# Fitting a helical minibinder to a helix-turn-helix regulator from Nostocales

The surface in question combines a short, polar helix and its flanking loops with a stretch near the target's C-terminus, where greasy and charged side chains mingle. It belongs to a helix-turn-helix transcriptional regulator from Nostocales, and the sequence used may be just one domain of that protein.

Target sequence: MINKKPNFVEGVSFLRQLREALNLTREQFAVKIGTTGSTVYRWETGRHPVSFNSRQWKSFHKEVLEPLGINVYDLPDDLGAPYKMSASIDLEFIPDSDQ

The binder was a 91-residue miniprotein with two long helices.

Starting binder: SEVEEIRQQQKEIRAHNQEIMARMERLDKKILRLKRMIEALKRSGEGNQKLIRRLKKQIRALKKETEELDEQLDANDARLMELNQELEENA

Computed backbone of the complex, before any changes:
């Protein structure tokens, strides 16, 4: 089946959005990556920068990026930070109730 | 058994961590609401500086509380790692 990128929302942790797109709790996501739920919480809230060792990177690629169809080169520099559209994306307008 | 006792302790610690993280999320949401109030007060442009300072003090207090909770998460994670080592030694 075709992998479909989630529609990311500005201001919400990018990593949290990946996890929620997979319908995973923090503990479930932590098991897939090889870390703890509290570490995932700290990443998602910005208390710690995201840091993967090589095994965790392989797991992240296999368990998160591949199922969501996300290219590693499209990742933001800080995976845990609130999602932020690039300058080229600032031309993209999403009209909703925020008016 | 000793293994069952260790696993029960781990279950309790993980439950405590879930409570800590839920409280930290509630505090983070309150901090965000206060930050939005400060932005609205700045846009109204009048002499709101005393109110803004009071809101900033409240934010600092909430951040300090979340730091204390984060320290509890660290302590609990360290205990979980010790218990995992004990399970491996009893296997």

Every structure and binding effect described here was predicted by computer, and none was measured. Each mutant was built from, and compared with, the best design up to that point, called the parent sequence. Changes always refer to binder residues.

## Along the two binder helices

The starting design could not be placed on the target with confidence. The first mutant combined Met21His, Met24Lys and Glu25Tyr in helix 1 with Leu73Ile in helix 2. All told, it was predicted to bind more weakly. It had no reliable pose either, so contacts could not explain the decline.

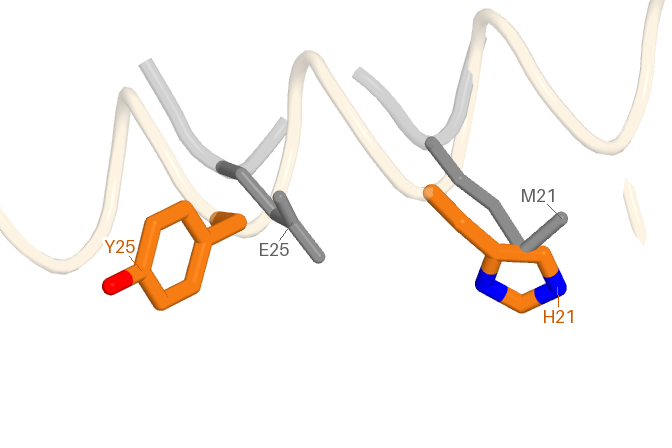
Met21His and Glu25Tyr, with the old binder laid onto the new pose and no target residue near enough to draw; in close-ups, old side chains are gray, new ones orange and target residues blue. In every panel, a dashed line is a polar contact in that particular model; a bond that most other predictions lack is treated as absent in the text.

Binding-wise, Met21Gln, Glu25Ala, Asp28Glu and Asp77Ser together were modelled as impaired. The binder lost two acidic groups and lengthened another, but its position stayed uncertain.

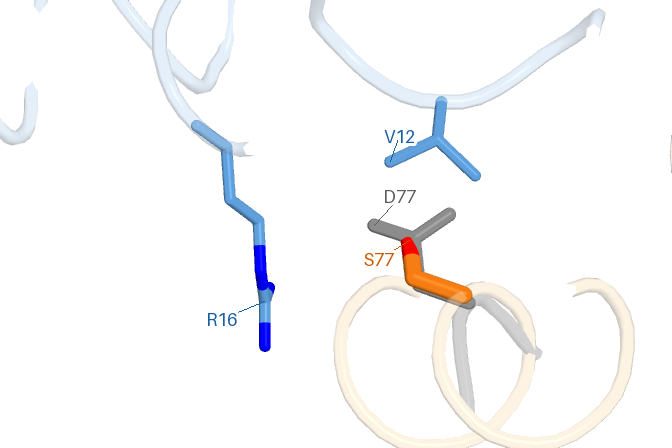
Asp77Ser near target Val12 and Arg16, with the old binder laid onto the new pose.

Prediction placed Glu39Arg with Lys42Arg, both in helix 1, about level with the parent sequence. The added positive charge brought no settled binding mode.

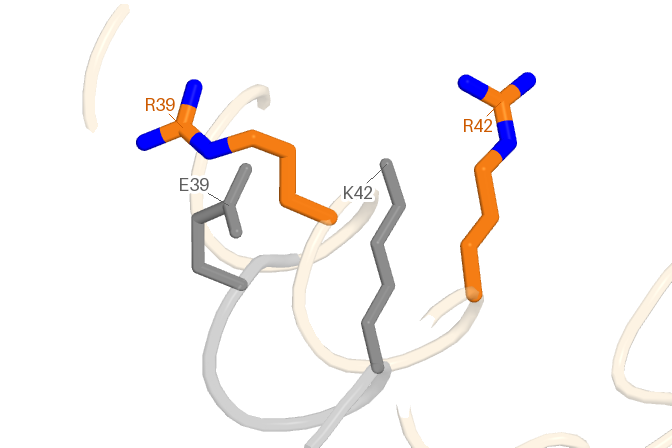
Glu39Arg and Lys42Arg, with no target residue near enough to draw.

For Asp77Tyr, in helix 2, the computed call was worse. This single change suggested that a small acid suited the position better than an aromatic ring, though no dependable pose showed why.

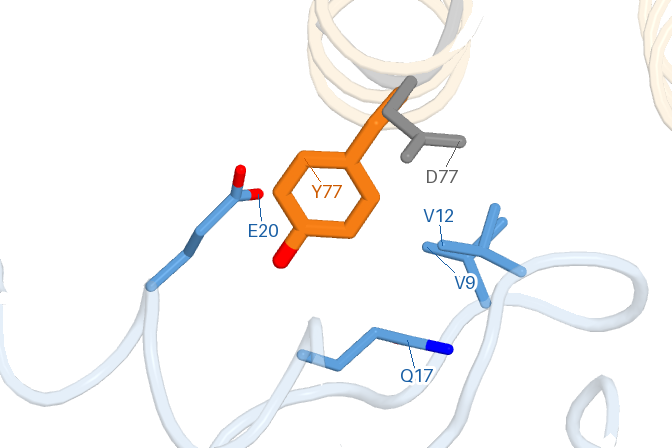
Asp77Tyr near target Val9, Val12, Gln17 and Glu20, with the old binder laid onto the new pose.

Taken together, Glu25Asp and Asp77Leu were expected to weaken binding. One acid was shortened and another became hydrophobic, and the docking remained unresolved.

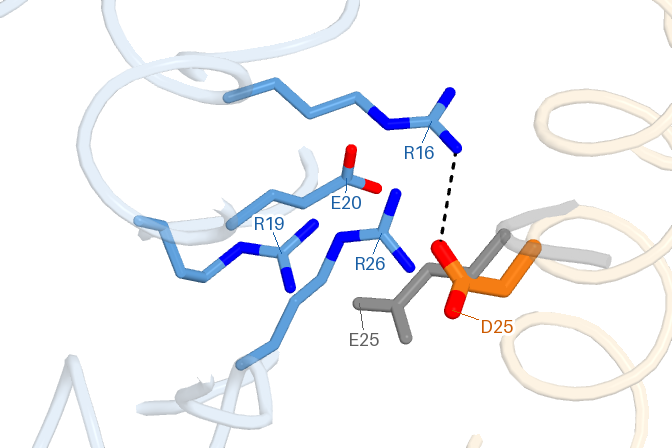
Glu25Asp near target Arg16, Arg19, Glu20 and Arg26, with the old binder laid onto the new pose.

With Met24Phe, Glu25Asn, Thr66Val and Asp77Glu, predicted binding was impaired. Position 77 kept its charge here, but four changes and no trustworthy pose left the cause open.

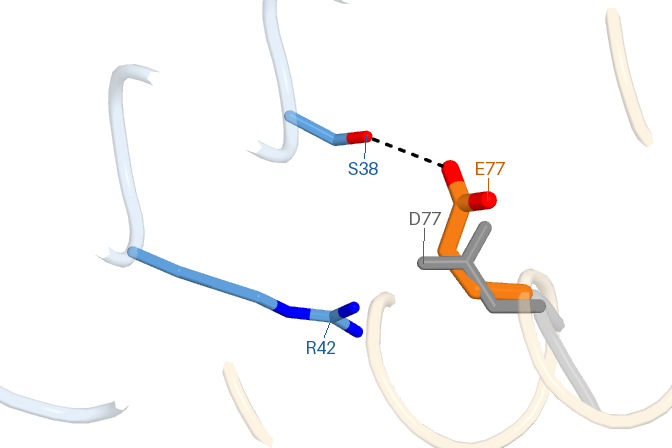
Asp77Glu near target Ser38 and Arg42, with the old binder laid onto the new pose.

Lys42Arg alone was computed to be roughly on a par with the parent sequence. The new arginine kept the positive charge and made no consistent contact with the target.

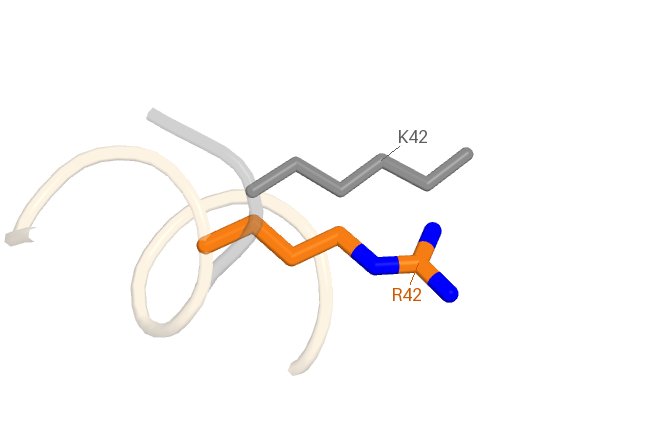
Lys42Arg, with no target residue near enough to draw.

For Met24Ile, Leu73His, Asp74Trp and Asp77Arg, the predicted verdict was worse. Two acids on helix 2 gave way to bulky side chains, again without an interpretable pose. The starting design remained the parent sequence.

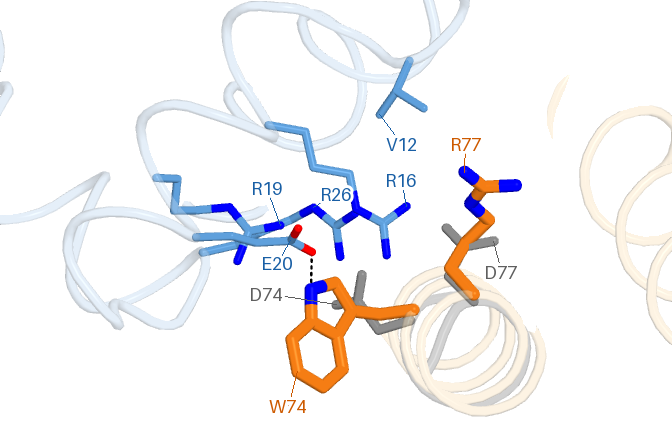
Asp74Trp and Asp77Arg near target Val12, Arg16, Arg19, Glu20 and Arg26, with the old binder laid onto the new pose.

## Around the target's Arg47

The next mutant carried Lys11Ala and Arg14Ile in helix 1, and Lys63Leu and Thr66Asp in helix 2. On balance, it was predicted to bind more strongly, and it became the parent sequence. A defined pose emerged, in which binder Asp66 formed a salt bridge with target Arg47 and binder Ile14 rested against target Glu27. Ala11 and Leu63 had no lasting contacts.

Removing three positive charges and adding a negative one plausibly suited a target patch bearing arginines, although no single change could be credited.

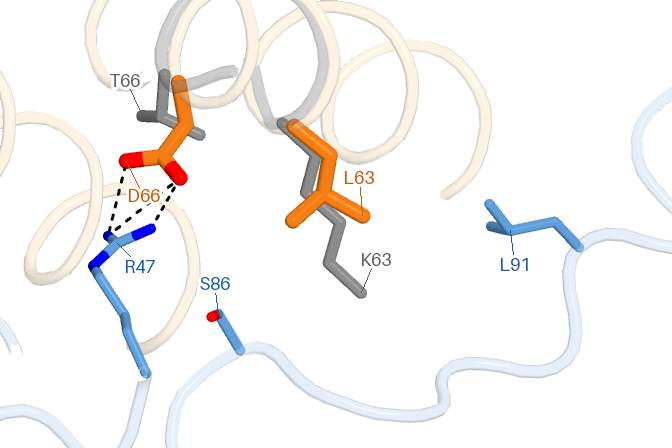
Thr66Asp and Lys63Leu near target Arg47, Ser86 and Leu91, with the old binder laid onto the new pose.

## Facing the target's C-terminal stretch

Lys35Val with Glu39Arg, in helix 1, improved modelled binding, and both were carried forward. Binder Lys35 had lain against target Ile89; in a shifted pose, the valine met target Phe93. Position 39 had no stable contact before or after. A hydrophobic valine is a reasonable partner for an aromatic ring, but its effect was not tested separately.

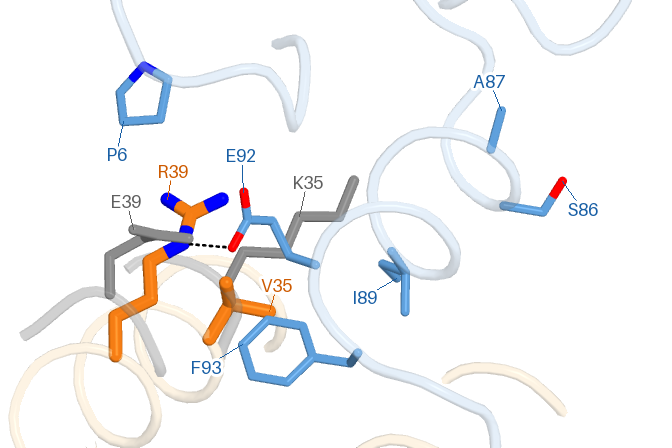
Lys35Val and Glu39Arg near target Pro6, Ser86, Ala87, Ile89, Glu92 and Phe93.

The calculations put Asp28His, Ile38Phe, Arg53Trp and Leu73Arg far below the parent sequence. Previously, binder Asp28 had paired with target Arg47, Ile38 had touched target Phe93, Arg53 had touched target Asp98, and Leu73 had leaned on target Ser38 and Arg42. The mutant had no credible pose. Removing a salt bridge and putting a positive charge beside a target arginine were both plausible causes.

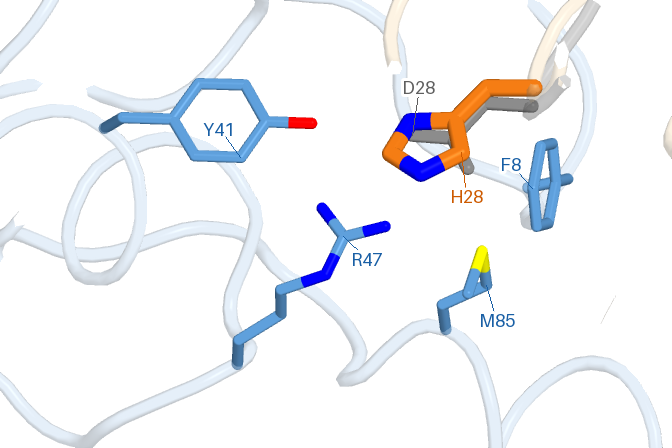
Asp28His near target Phe8, Tyr41, Arg47 and Met85, with the mutant laid onto the earlier pose.

For Ile31His, in helix 1, the computed call was far better, and the change was kept. The isoleucine had only grazed target Met85 and Ile89. The histidine nestled against target Lys84, Met85 and Ser88, and hydrogen-bonded to Ser88. Its flat, polar ring apparently suited a site offering both packing surface and a hydroxyl group.

The pose also moved. Binder Asp70 gained a hydrogen bond to target His48, and binder Asp77 gained hydrogen bonds to target Thr36 and Thr39, while binder Glu25 lost a salt bridge to target Arg26. Some of the benefit may therefore have come from reseating the whole binder.

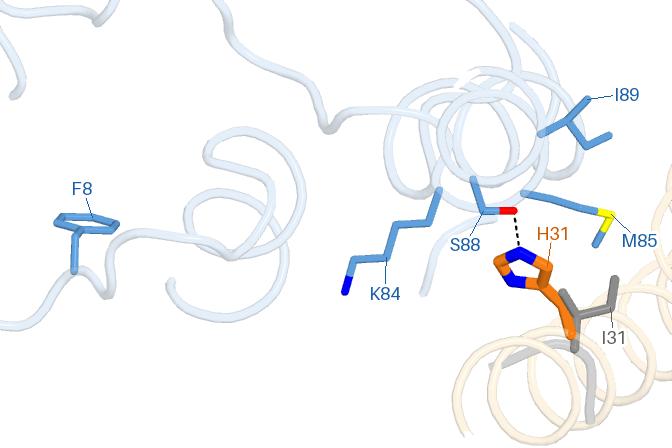
Ile31His near target Phe8, Lys84, Met85, Ser88 and Ile89.

## Beside the target's Ser38 and Arg42

Arg53Leu and Leu73Arg, both in helix 2, were together predicted to bind far more weakly. Binder Arg53 had contacted target Asp98, and Leu73 had covered target Ser38 and Arg42; afterward the binder could not be placed reliably. Repulsion between the new arginine and target Arg42 was again a possible explanation, but the change at 53 could also have contributed.

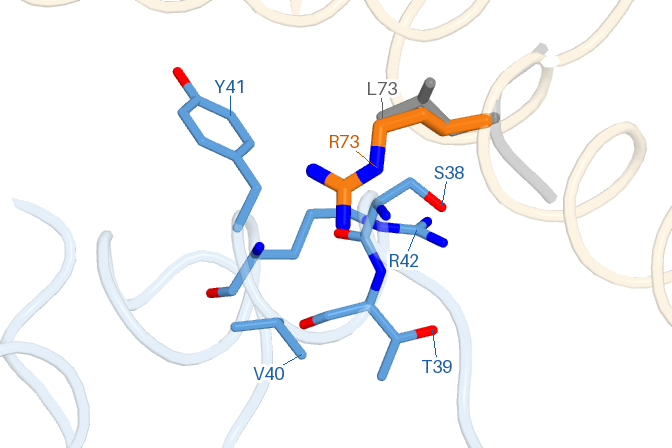
Leu73Arg near target Ser38, Thr39, Val40, Tyr41 and Arg42, with the mutant laid onto the earlier pose.

Binding-wise, Leu73Asn alone was modelled as impaired. Where leucine had packed against target Ser38 and Arg42, asparagine hydrogen-bonded to the serine and still touched the arginine. The new bond evidently did not make up for leucine's nonpolar bulk, perhaps because a polar amide is costly to pull out of water.

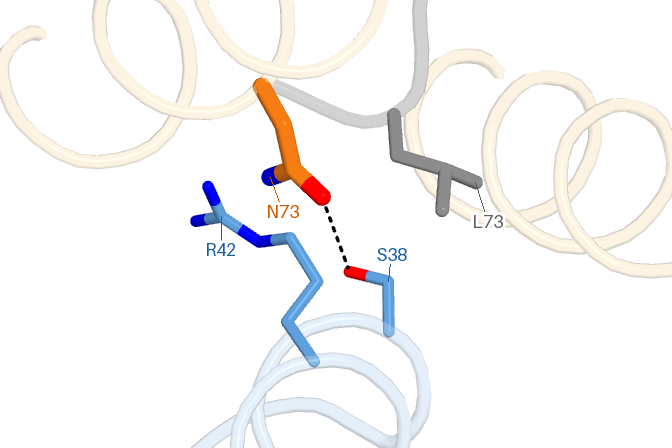
Leu73Asn near target Ser38 and Arg42.

## Around the target's Ile89 and Leu91

Prediction ranked Arg39His with Lys56Ile above the parent sequence, and this mutant took its place. Binder Arg39 had lacked a steady partner, while Lys56 had lain against target Ile94. After a shift in pose, both new side chains packed against target Leu91, one from each helix, and binder Arg60 reached target Ile89. Flanking a leucine with a ring and a branched hydrocarbon probably sheltered it better than two long, charged side chains could. The credit belonged to the pair.

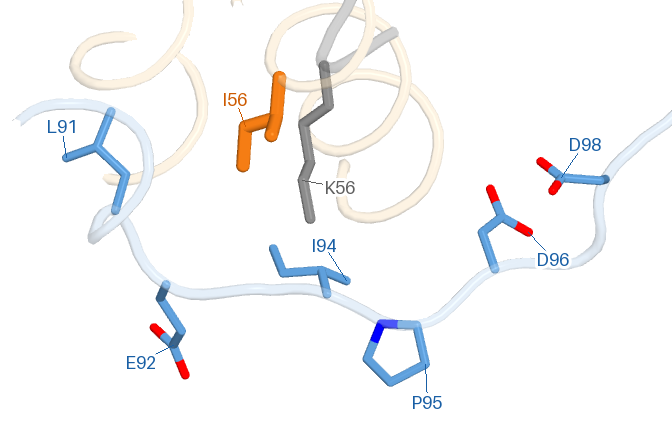
Lys56Ile near target Leu91, Glu92, Ile94, Pro95, Asp96 and Asp98.

For His31Tyr, Gln49Arg, Arg53Ala and Asp70Gln, the predicted call was worse. Binder Tyr31 still touched target Lys84 and Met85 and hydrogen-bonded to the Lys84 backbone, but it lost histidine's hold on Ser88. Binder Gln70 merely packed against target Arg42 and Arg47, giving up the aspartate's salt bridge to Arg42 and its hydrogen bonds involving Arg42 and His48. Position 49 lost a faint contact with target Asp96, and position 53 had no steady partner either way.

As the pose shifted, binder Asp66 picked up target Met85, but binder Ile38, Arg60 and Leu63 left target Leu91, Ile89 and Tyr83, respectively. The lost polar bonds and packing could each have mattered.

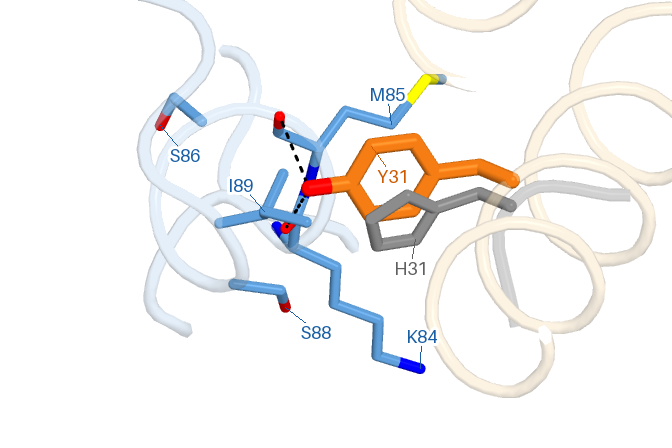
His31Tyr near target Lys84, Met85, Ser86, Ser88 and Ile89.

Overall, Gln49Leu, Ile52Met, Ile59Phe and Leu62Glu, all in helix 2, were expected to weaken binding. Binder Phe59 kept isoleucine's contact with target Ile89 and added Ser86. Positions 49 and 62 lost light contacts with target Asp96 and Met85, and position 52 went from brushing target Glu92 to brushing Ile94.

In the altered pose, binder Glu25 gained a backbone hydrogen bond with target Tyr41, and Ile56 met target Ile94. However, binder His31, Arg60 and Leu63 lost their packing against target Ser88, Ile89 and Tyr83. The larger ring or the new charge may have nudged the binder out of register.

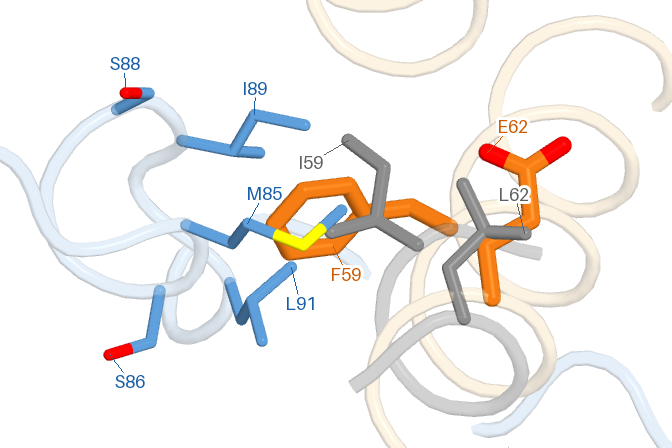
Ile59Phe and Leu62Glu near target Met85, Ser86, Ser88, Ile89 and Leu91.

## The patch from Thr36 to His48 on the target

With Met24Phe, Asp28Met, Gln49Tyr and Leu73Tyr, computed binding was severely impaired. In the parent sequence, binder Met24 packed against target Tyr41 and Arg47, Asp28 paired with that same arginine, Gln49 skimmed target Asp96, and Leu73 covered target Ser38 and Arg42. No convincing pose survived. Crowding by the new rings and the missing salt bridge were both candidate causes.

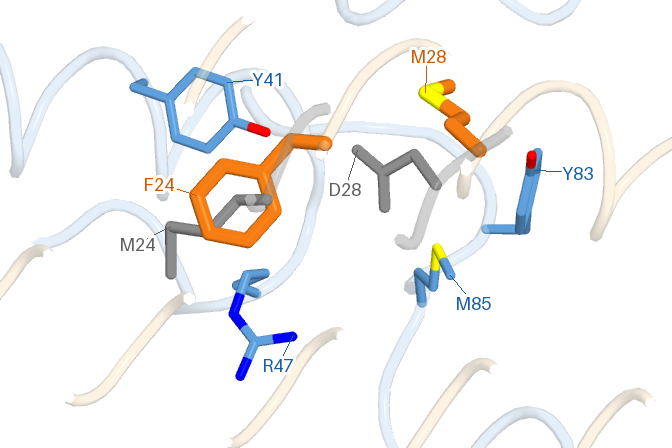
Asp28Met and Met24Phe near target Tyr41, Arg47, Tyr83 and Met85, with the mutant laid onto the earlier pose.

Modelling placed Arg60Lys, Asp70Asn, Leu73Phe and Asp77Ser far beneath the parent sequence. Binder Asp70 and Asp77 had both formed salt bridges with target Arg42, with Asp70 also bonding to target His48 and Asp77 to target Thr36, Ser38 and Thr39. The packing of binder Arg60 and Leu73 disappeared too, as the pose became uncertain. Neutralizing two partners of one arginine was a likely cause, though not an isolated one.

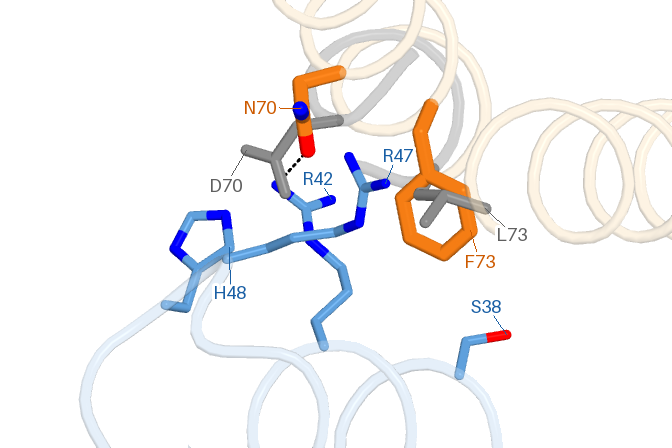
Asp70Asn and Leu73Phe near target Ser38, Arg42, Arg47 and His48, with the mutant laid onto the earlier pose.

## What this target wants from a binder

The best design was the Arg39His and Lys56Ile mutant, which also inherited Lys11Ala, Arg14Ile, Ile31His, Lys35Val, Lys63Leu and Thr66Asp. It was predicted to bind far better than the starting design, with a confidently modelled interface.

Final binder: SEVEEIRQQQAEIIAHNQEIMARMERLDKKHLRLVRMIHALKRSGEGNQKLIRRLIKQIRALLKEDEELDEQLDANDARLMELNQELEENA

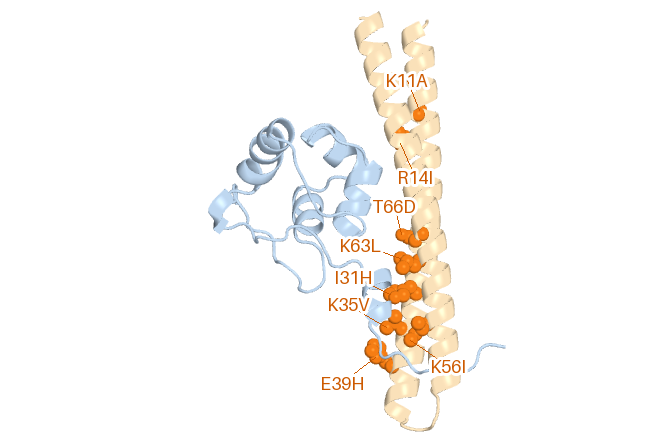
The final complex, with the target pale blue, the binder pale orange and side chains that differ from the start shown as orange spheres.

The predictions favored acids facing the target's arginines: binder Asp28 and Asp66 for Arg47, and Asp70, Asp74 and Asp77 for Arg42. Three of these also hydrogen-bonded to neighboring target residues, Asp66 to Tyr83, Asp70 to His48, and Asp77 to Thr36, Ser38 and Thr39. Beside them, binder Met21, Met24 and Glu25 packed against target Tyr41, and Leu73 supplied nonpolar cover for Ser38 and Arg42.

Along the C-terminal stretch, the models favored histidine at binder position 31, the clearest single gain, packing and hydrogen-bonding at target Ser88. Mostly hydrophobic side chains did the rest: binder Ile38, His39 and Ile56 around target Leu91, Ile59 and Arg60 against Ile89, and Leu63 against Tyr83, Met85 and Ser86.

The predictions argued against removing the interface aspartates, putting polar, positive or aromatic side chains at position 73, or enlarging residues that already fitted. Most of those warnings came from combined changes, with only Asp77Tyr and Leu73Asn tested alone.